User: The target is a ferrous iron transporter FeoA-like domain-containing protein: MLGSPTNIKQTKGFEMNEKTLDFIEPDTSVKILKVAGQKSSRKRILDMGLTPGTRVDVVRRAPLGDPVEFKLKGYNLSLRKREAETVLVEIVE

The starting minibinder is: PIPEGVSEEDFLFYIQFELYELLWERAHGQPPPIGGYYEDDPEKRRLWEEARKIAKEIIKALQ

Where do they meet?

Advisor: The binder's first helix lies across the target's Pro63, Pro67 and Ser78, with acidic residues reaching target Arg60 and Arg80. A short binder strand pairs with the target strand at Asn76 and Ser78, near target Met48. All structures and binding effects here are computational predictions, not experimental measurements. Each mutant is compared with the template, the best design so far.

User: What happens on changing binder glutamate 9 to tryptophan and phenylalanine 11 to serine?

Advisor: The mutant ranks worse. The original residues only graze target Arg60 and Pro63, respectively, and the mutant cannot be placed reliably, so contacts do not explain the drop.

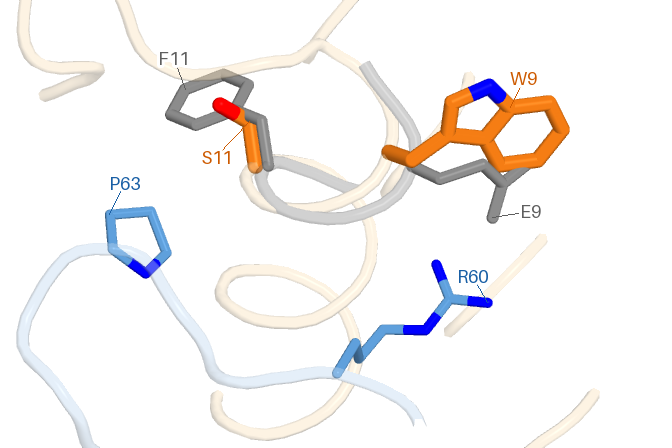
Glutamate 9 to tryptophan and phenylalanine 11 to serine, with old side chains gray, new ones orange, and target Arg60 and Pro63 blue. Each close-up shows one of several predicted models, with close polar atoms joined by dashes; a bond that most other predictions lack is treated as absent in the text.

User: How about phenylalanine 17 to isoleucine, glycine 36 to histidine and tryptophan 48 to glutamine?

Advisor: It greatly underperforms in silico. Binder Phe17 rests against target Pro67, Ser78 and Arg80, while the other two hardly reach the target. Losing that ring may matter, but the new binding geometry is uncertain.

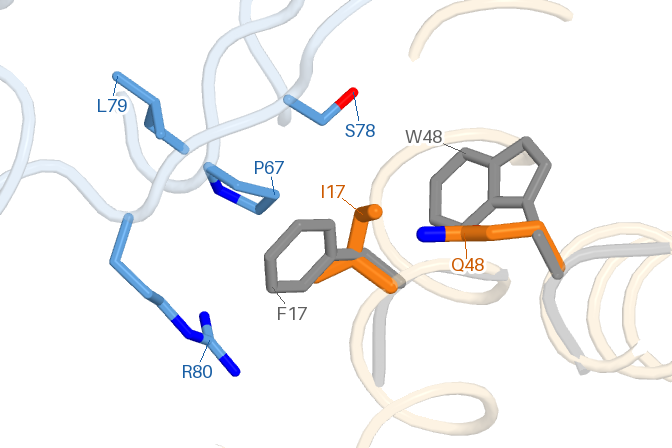
Phenylalanine 17 to isoleucine and tryptophan 48 to glutamine, overlaid on the template's pose near target Pro67, Ser78 and Arg80.

User: And phenylalanine 17 to isoleucine with tyrosine 37 to phenylalanine and aspartate 40 to glutamate?

Advisor: This ranks far worse, again without a dependable placement. Binder Tyr37 bonds to target Ser78 through its backbone, and binder Asp40 has no steady contact. The repeated loss of Phe17 is the likely cause, though it is not isolated.

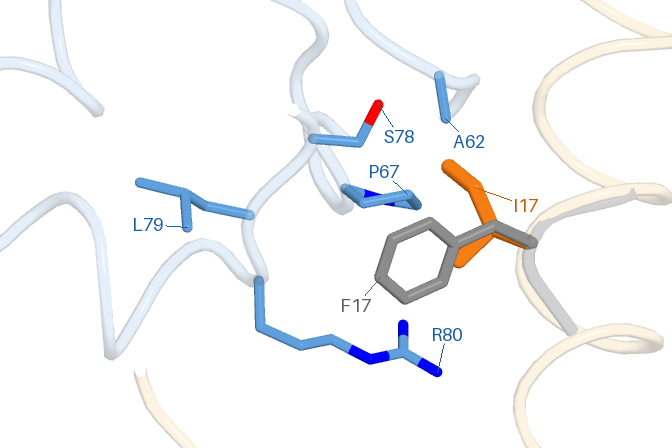
Phenylalanine 17 to isoleucine, overlaid on the template's pose near target Pro67, Ser78 and Arg80.

User: What about phenylalanine 11 to glycine, phenylalanine 13 to glutamate and phenylalanine 17 to tryptophan?

Advisor: The modelled interaction gets much weaker, and the mutant's position is unresolved. Binder Phe13 covers a broad target patch including Ala62, Pro67, Val68 and Glu69. Glutamate would bring charge onto nonpolar surface beside another acid, although glycine could also loosen the helix and tryptophan could crowd its site.

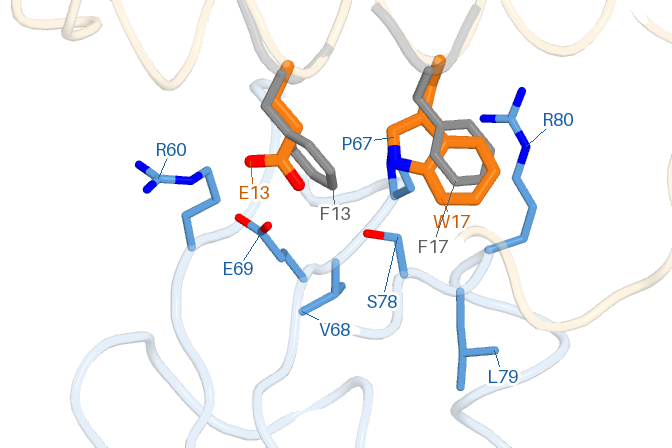
Phenylalanine 13 to glutamate and phenylalanine 17 to tryptophan, overlaid on the template's pose near target Pro67, Glu69 and Arg80.

User: Glycine 35 to isoleucine and glutamate 39 to leucine?

Advisor: That pair underperforms in silico. In the template, the Gly35 backbone hydrogen-bonds to target Glu83, while Glu39 lies against target Tyr75 and bonds to Asn76. Hydrophobic replacements might disturb these polar links, but there is no trustworthy pose to check.

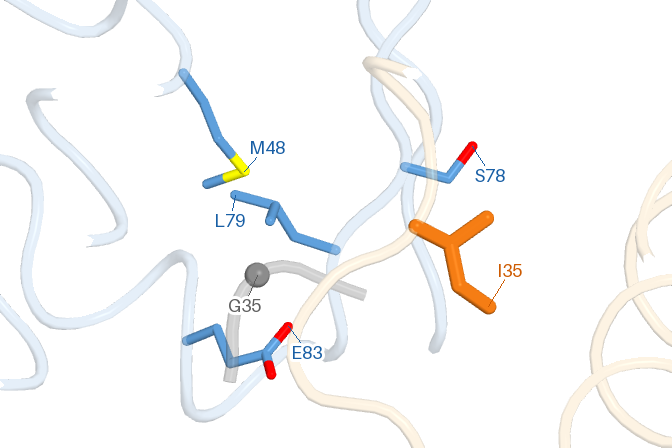
Glycine 35 to isoleucine, overlaid on the template's pose near target Met48, Ser78 and Glu83.

User: What does tyrosine 38 to phenylalanine do?

Advisor: It ranks better and becomes the template. Both rings nestle against target Met48, Tyr75 and Leu77. Only the hydroxyl is removed, suggesting that this hydrophobic patch prefers a ring with no polar group to bury.

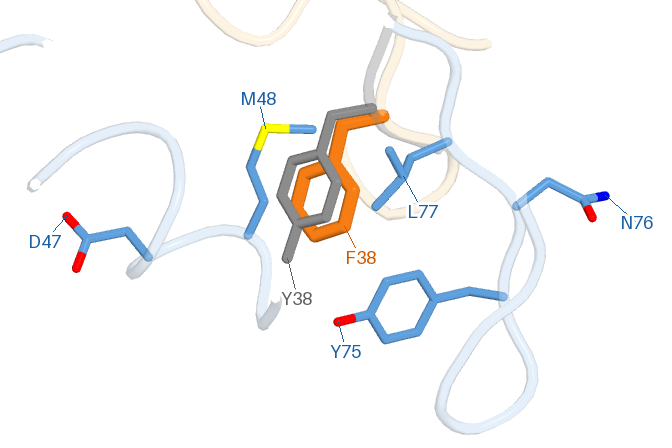
Tyrosine 38 to phenylalanine beside target Met48, Tyr75 and Leu77.

User: And isoleucine 34 to tyrosine with aspartate 40 to proline?

Advisor: The modelled interaction gets much stronger, and both changes carry forward. Binder Tyr34 keeps isoleucine's contacts with target Ser41, Ile45 and Glu83 and adds Arg44. Binder Pro40 settles against target Tyr75, which aspartate only brushed. Binder Gly36 also gains a backbone bond to target Ser78, though some neighboring contacts go. A larger ring and a stiffer loop could each contribute.

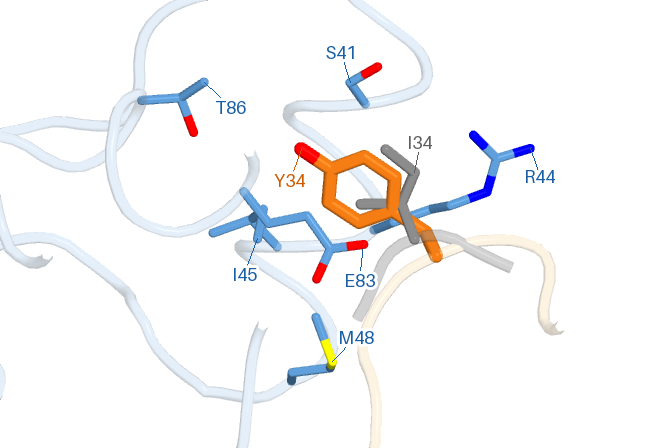
Isoleucine 34 to tyrosine beside target Ser41, Arg44, Ile45 and Glu83.

User: What about tyrosine 37 to phenylalanine, lysine 44 to glutamate and tryptophan 48 to tyrosine?

Advisor: This mutant outperforms the template in silico and replaces it. Binder Glu44 forms a salt bridge with target Arg44, where lysine had no steady partner. Binder Phe37 keeps the backbone pairing with target Ser78, and binder position 48 stays peripheral. Binder Tyr34 trades target Ile45 and Glu83 for packing and a hydrogen bond with Ser40. The charge reversal plausibly helps, but its share cannot be separated.

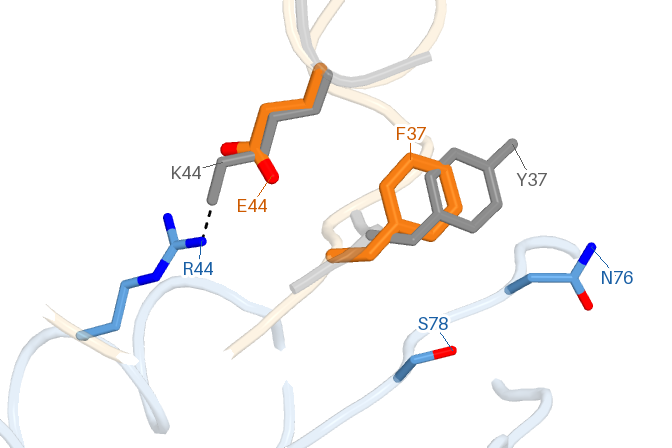
Tyrosine 37 to phenylalanine and lysine 44 to glutamate beside target Arg44, Asn76 and Ser78.

User: Aspartate 10 to asparagine and glutamate 39 to proline?

Advisor: Together they rank far worse. At binder position 10, a salt bridge with target Arg60 becomes a hydrogen bond. Binder Pro39 touches target Asn76 and Leu77 but loses glutamate's hydrogen bonds to Asn76. Proline lacks a backbone amide hydrogen, so it probably interrupts the strand pairing.

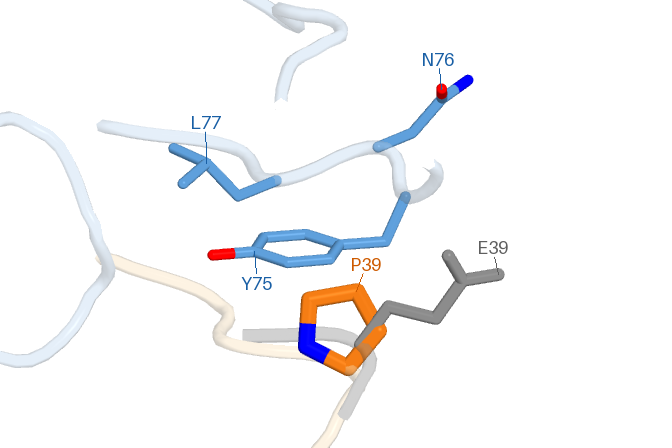
Glutamate 39 to proline beside target Tyr75, Asn76 and Leu77.

User: How do glutamate 21 to glycine, tyrosine 34 to threonine and phenylalanine 38 to tryptophan fare?

Advisor: The modelled interaction gets weaker. Binder Gly21 gives up a salt bridge to target Arg80, and Thr34 touches target Met48 instead of Ser40, Ser41 and Arg44. Binder Trp38 bonds to the backbone of target Met48 but leaves Tyr75. The losses apparently outweigh that new bond.

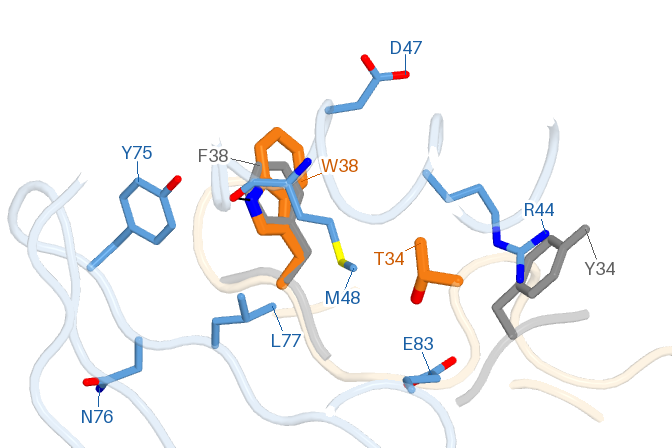
Phenylalanine 38 to tryptophan and tyrosine 34 to threonine beside target Arg44, Met48 and Leu77.

User: And phenylalanine 38 to leucine with tyrosine 48 to leucine?

Advisor: In silico, it underperforms by a wide margin. Binder Leu38 still meets target Met48, Tyr75 and Leu77, perhaps less snugly than a ring. Binder Leu48 loses only a glancing contact with target Ser78, but might alter the binder's own packing. Binder Tyr34 also lets go of target Ser40.

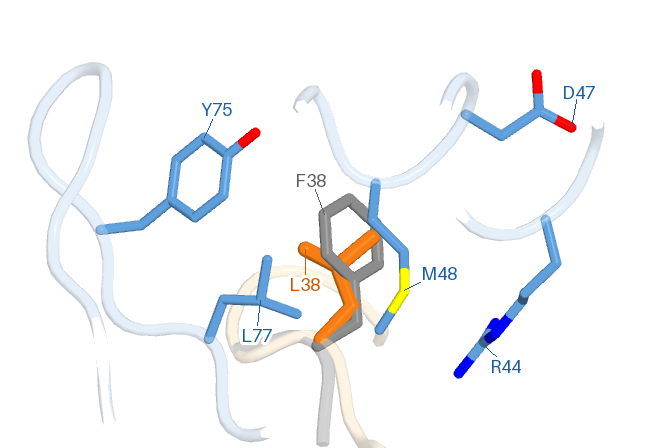
Phenylalanine 38 to leucine beside target Met48, Tyr75 and Leu77.

User: What about aspartate 10 to glutamate and phenylalanine 17 to valine?

Advisor: The mutant ranks far worse. Binder Glu10 keeps its charge yet loses the salt bridge to target Arg60, suggesting that length matters. Binder Val17 reaches target Pro67 but no longer Ser78 or Arg80. Either loss could be responsible.

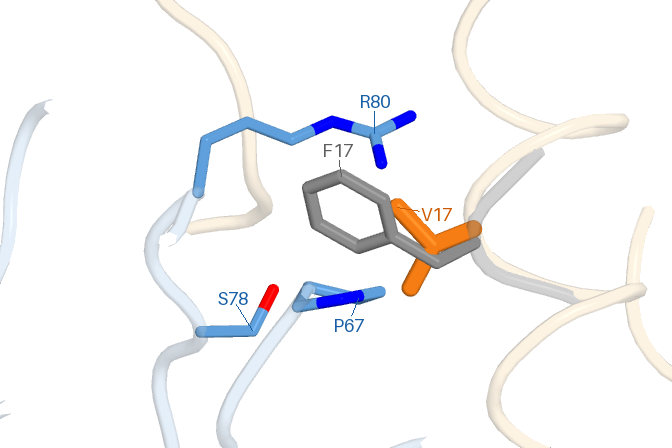
Phenylalanine 17 to valine beside target Pro67, Ser78 and Arg80.

User: Valine 6 to isoleucine, glycine 35 to serine and phenylalanine 38 to glycine?

Advisor: These make the modelled interaction much weaker. Binder Ile6 sits on target Pro63 as valine does. Binder Ser35 touches target Arg80 but loses glycine's backbone bonds to Arg80 and Glu83. Binder Gly38 leaves the target's Met48 and Leu77 nearly uncovered, so both bonding and packing probably suffer.

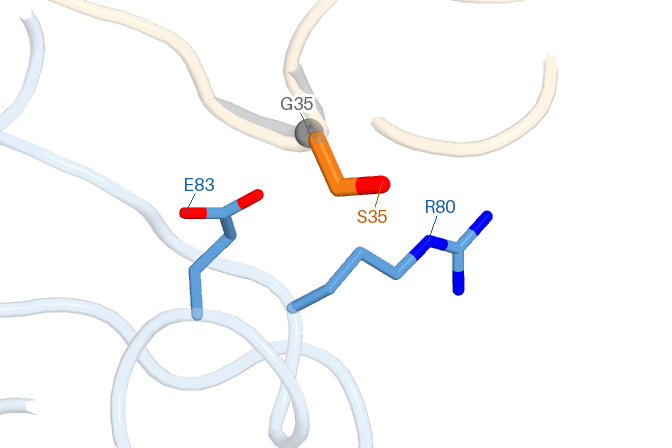
Glycine 35 to serine beside target Arg80 and Glu83.

User: What does phenylalanine 13 to lysine do?

Advisor: It underperforms heavily in silico. Lysine gains a salt bridge with target Glu69, but brings positive charge close to target Arg60 and abandons most of the ring's packing. Binder Tyr14 also leaves target Ala62 and Pro63. Pairing a charge seems a poor substitute for covering this patch.

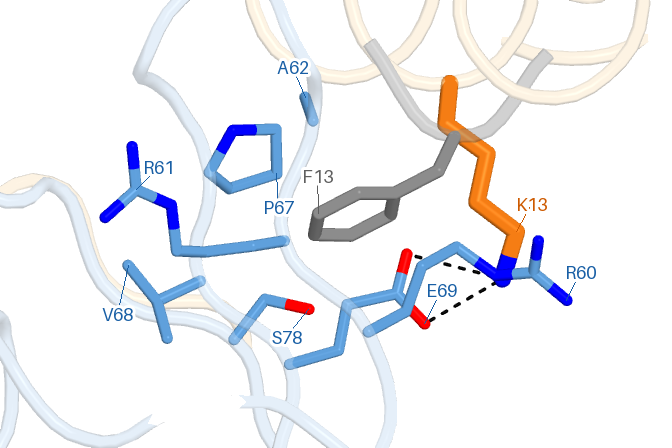
Phenylalanine 13 to lysine beside target Arg60, Pro67 and Glu69.

User: How about glutamate 18 to threonine, phenylalanine 37 to tyrosine and glutamate 39 to glutamine?

Advisor: That combination ranks worse. Binder Thr18 loses the salt bridge to target Arg80, while Tyr37 preserves the backbone pairing. Binder Gln39 still bonds to the backbone of target Asn76, but loses the bond to its side chain and the contact with Tyr75. The cost may be shared among these changes.

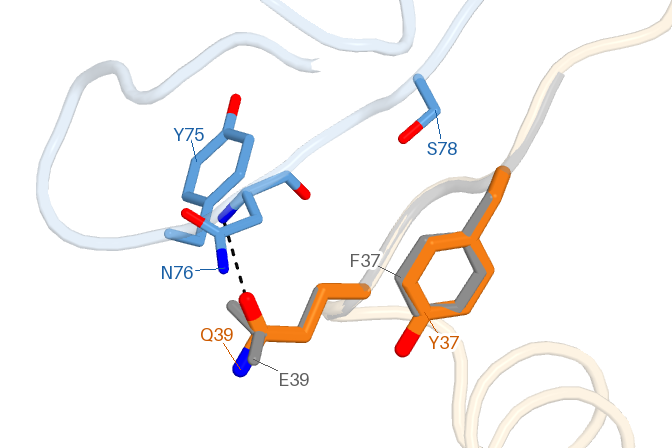
Glutamate 39 to glutamine and phenylalanine 37 to tyrosine beside target Tyr75, Asn76 and Ser78.

User: And phenylalanine 38 to valine?

Advisor: The modelled interaction becomes far weaker. Valine retains target Met48 and Leu77 but misses Tyr75, and binder Tyr34 shifts from target Ser40 and Ser41 toward Met48. This single change suggests that hydrophobicity is insufficient without the ring's size and shape.

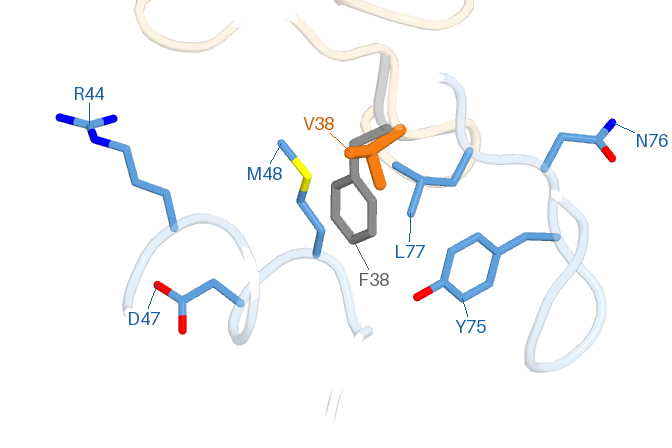
Phenylalanine 38 to valine beside target Met48, Tyr75 and Leu77.

User: Which design is best overall?

Advisor: The best is the current template: PIPEGVSEEDFLFYIQFELYELLWERAHGQPPPYGGFFEPDPEERRLYEEARKIAKEIIKALQ

It ranks far better than the start, with a confidently predicted interface. It carries isoleucine 34 to tyrosine, tyrosines 37 and 38 to phenylalanine, aspartate 40 to proline, lysine 44 to glutamate and tryptophan 48 to tyrosine.

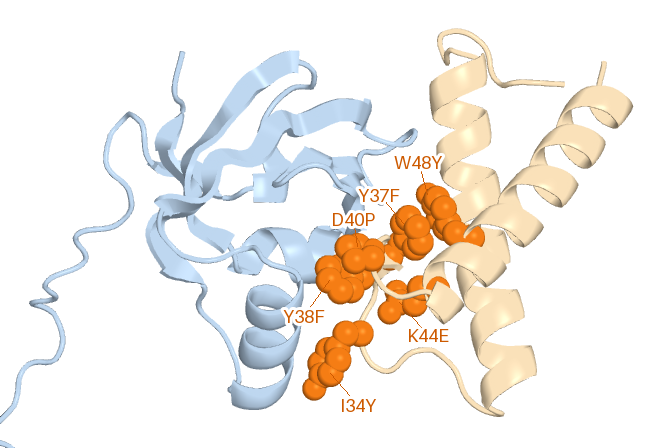
The final complex, with the target pale blue, the binder pale orange and side chains that differ from the start as orange spheres.

User: What does this target want from a binder?

Advisor: The predictions favor phenylalanine at binder position 13, over the target's Ala62 and Pro67, and at 38, against target Met48, Tyr75 and Leu77. Single changes support both. With less certainty, combined changes favor binder Phe17 beside target Pro67, Tyr34 against the target helix, and Pro40 on target Tyr75.

Around that packing, the favored design matches target arginines with binder acids: Asp10 for Arg60, Glu18 and Glu21 for Arg80, and Glu44 for Arg44. It also preserves backbone bonds from binder Gly35, Phe37 and Glu39 to target Arg80, Ser78 and Asn76.

On the binder, the predictions argue against charge at 13, smaller side chains at 17 or 38, anything bulkier than glycine at 35, and proline at 39, where the backbone takes part in strand pairing.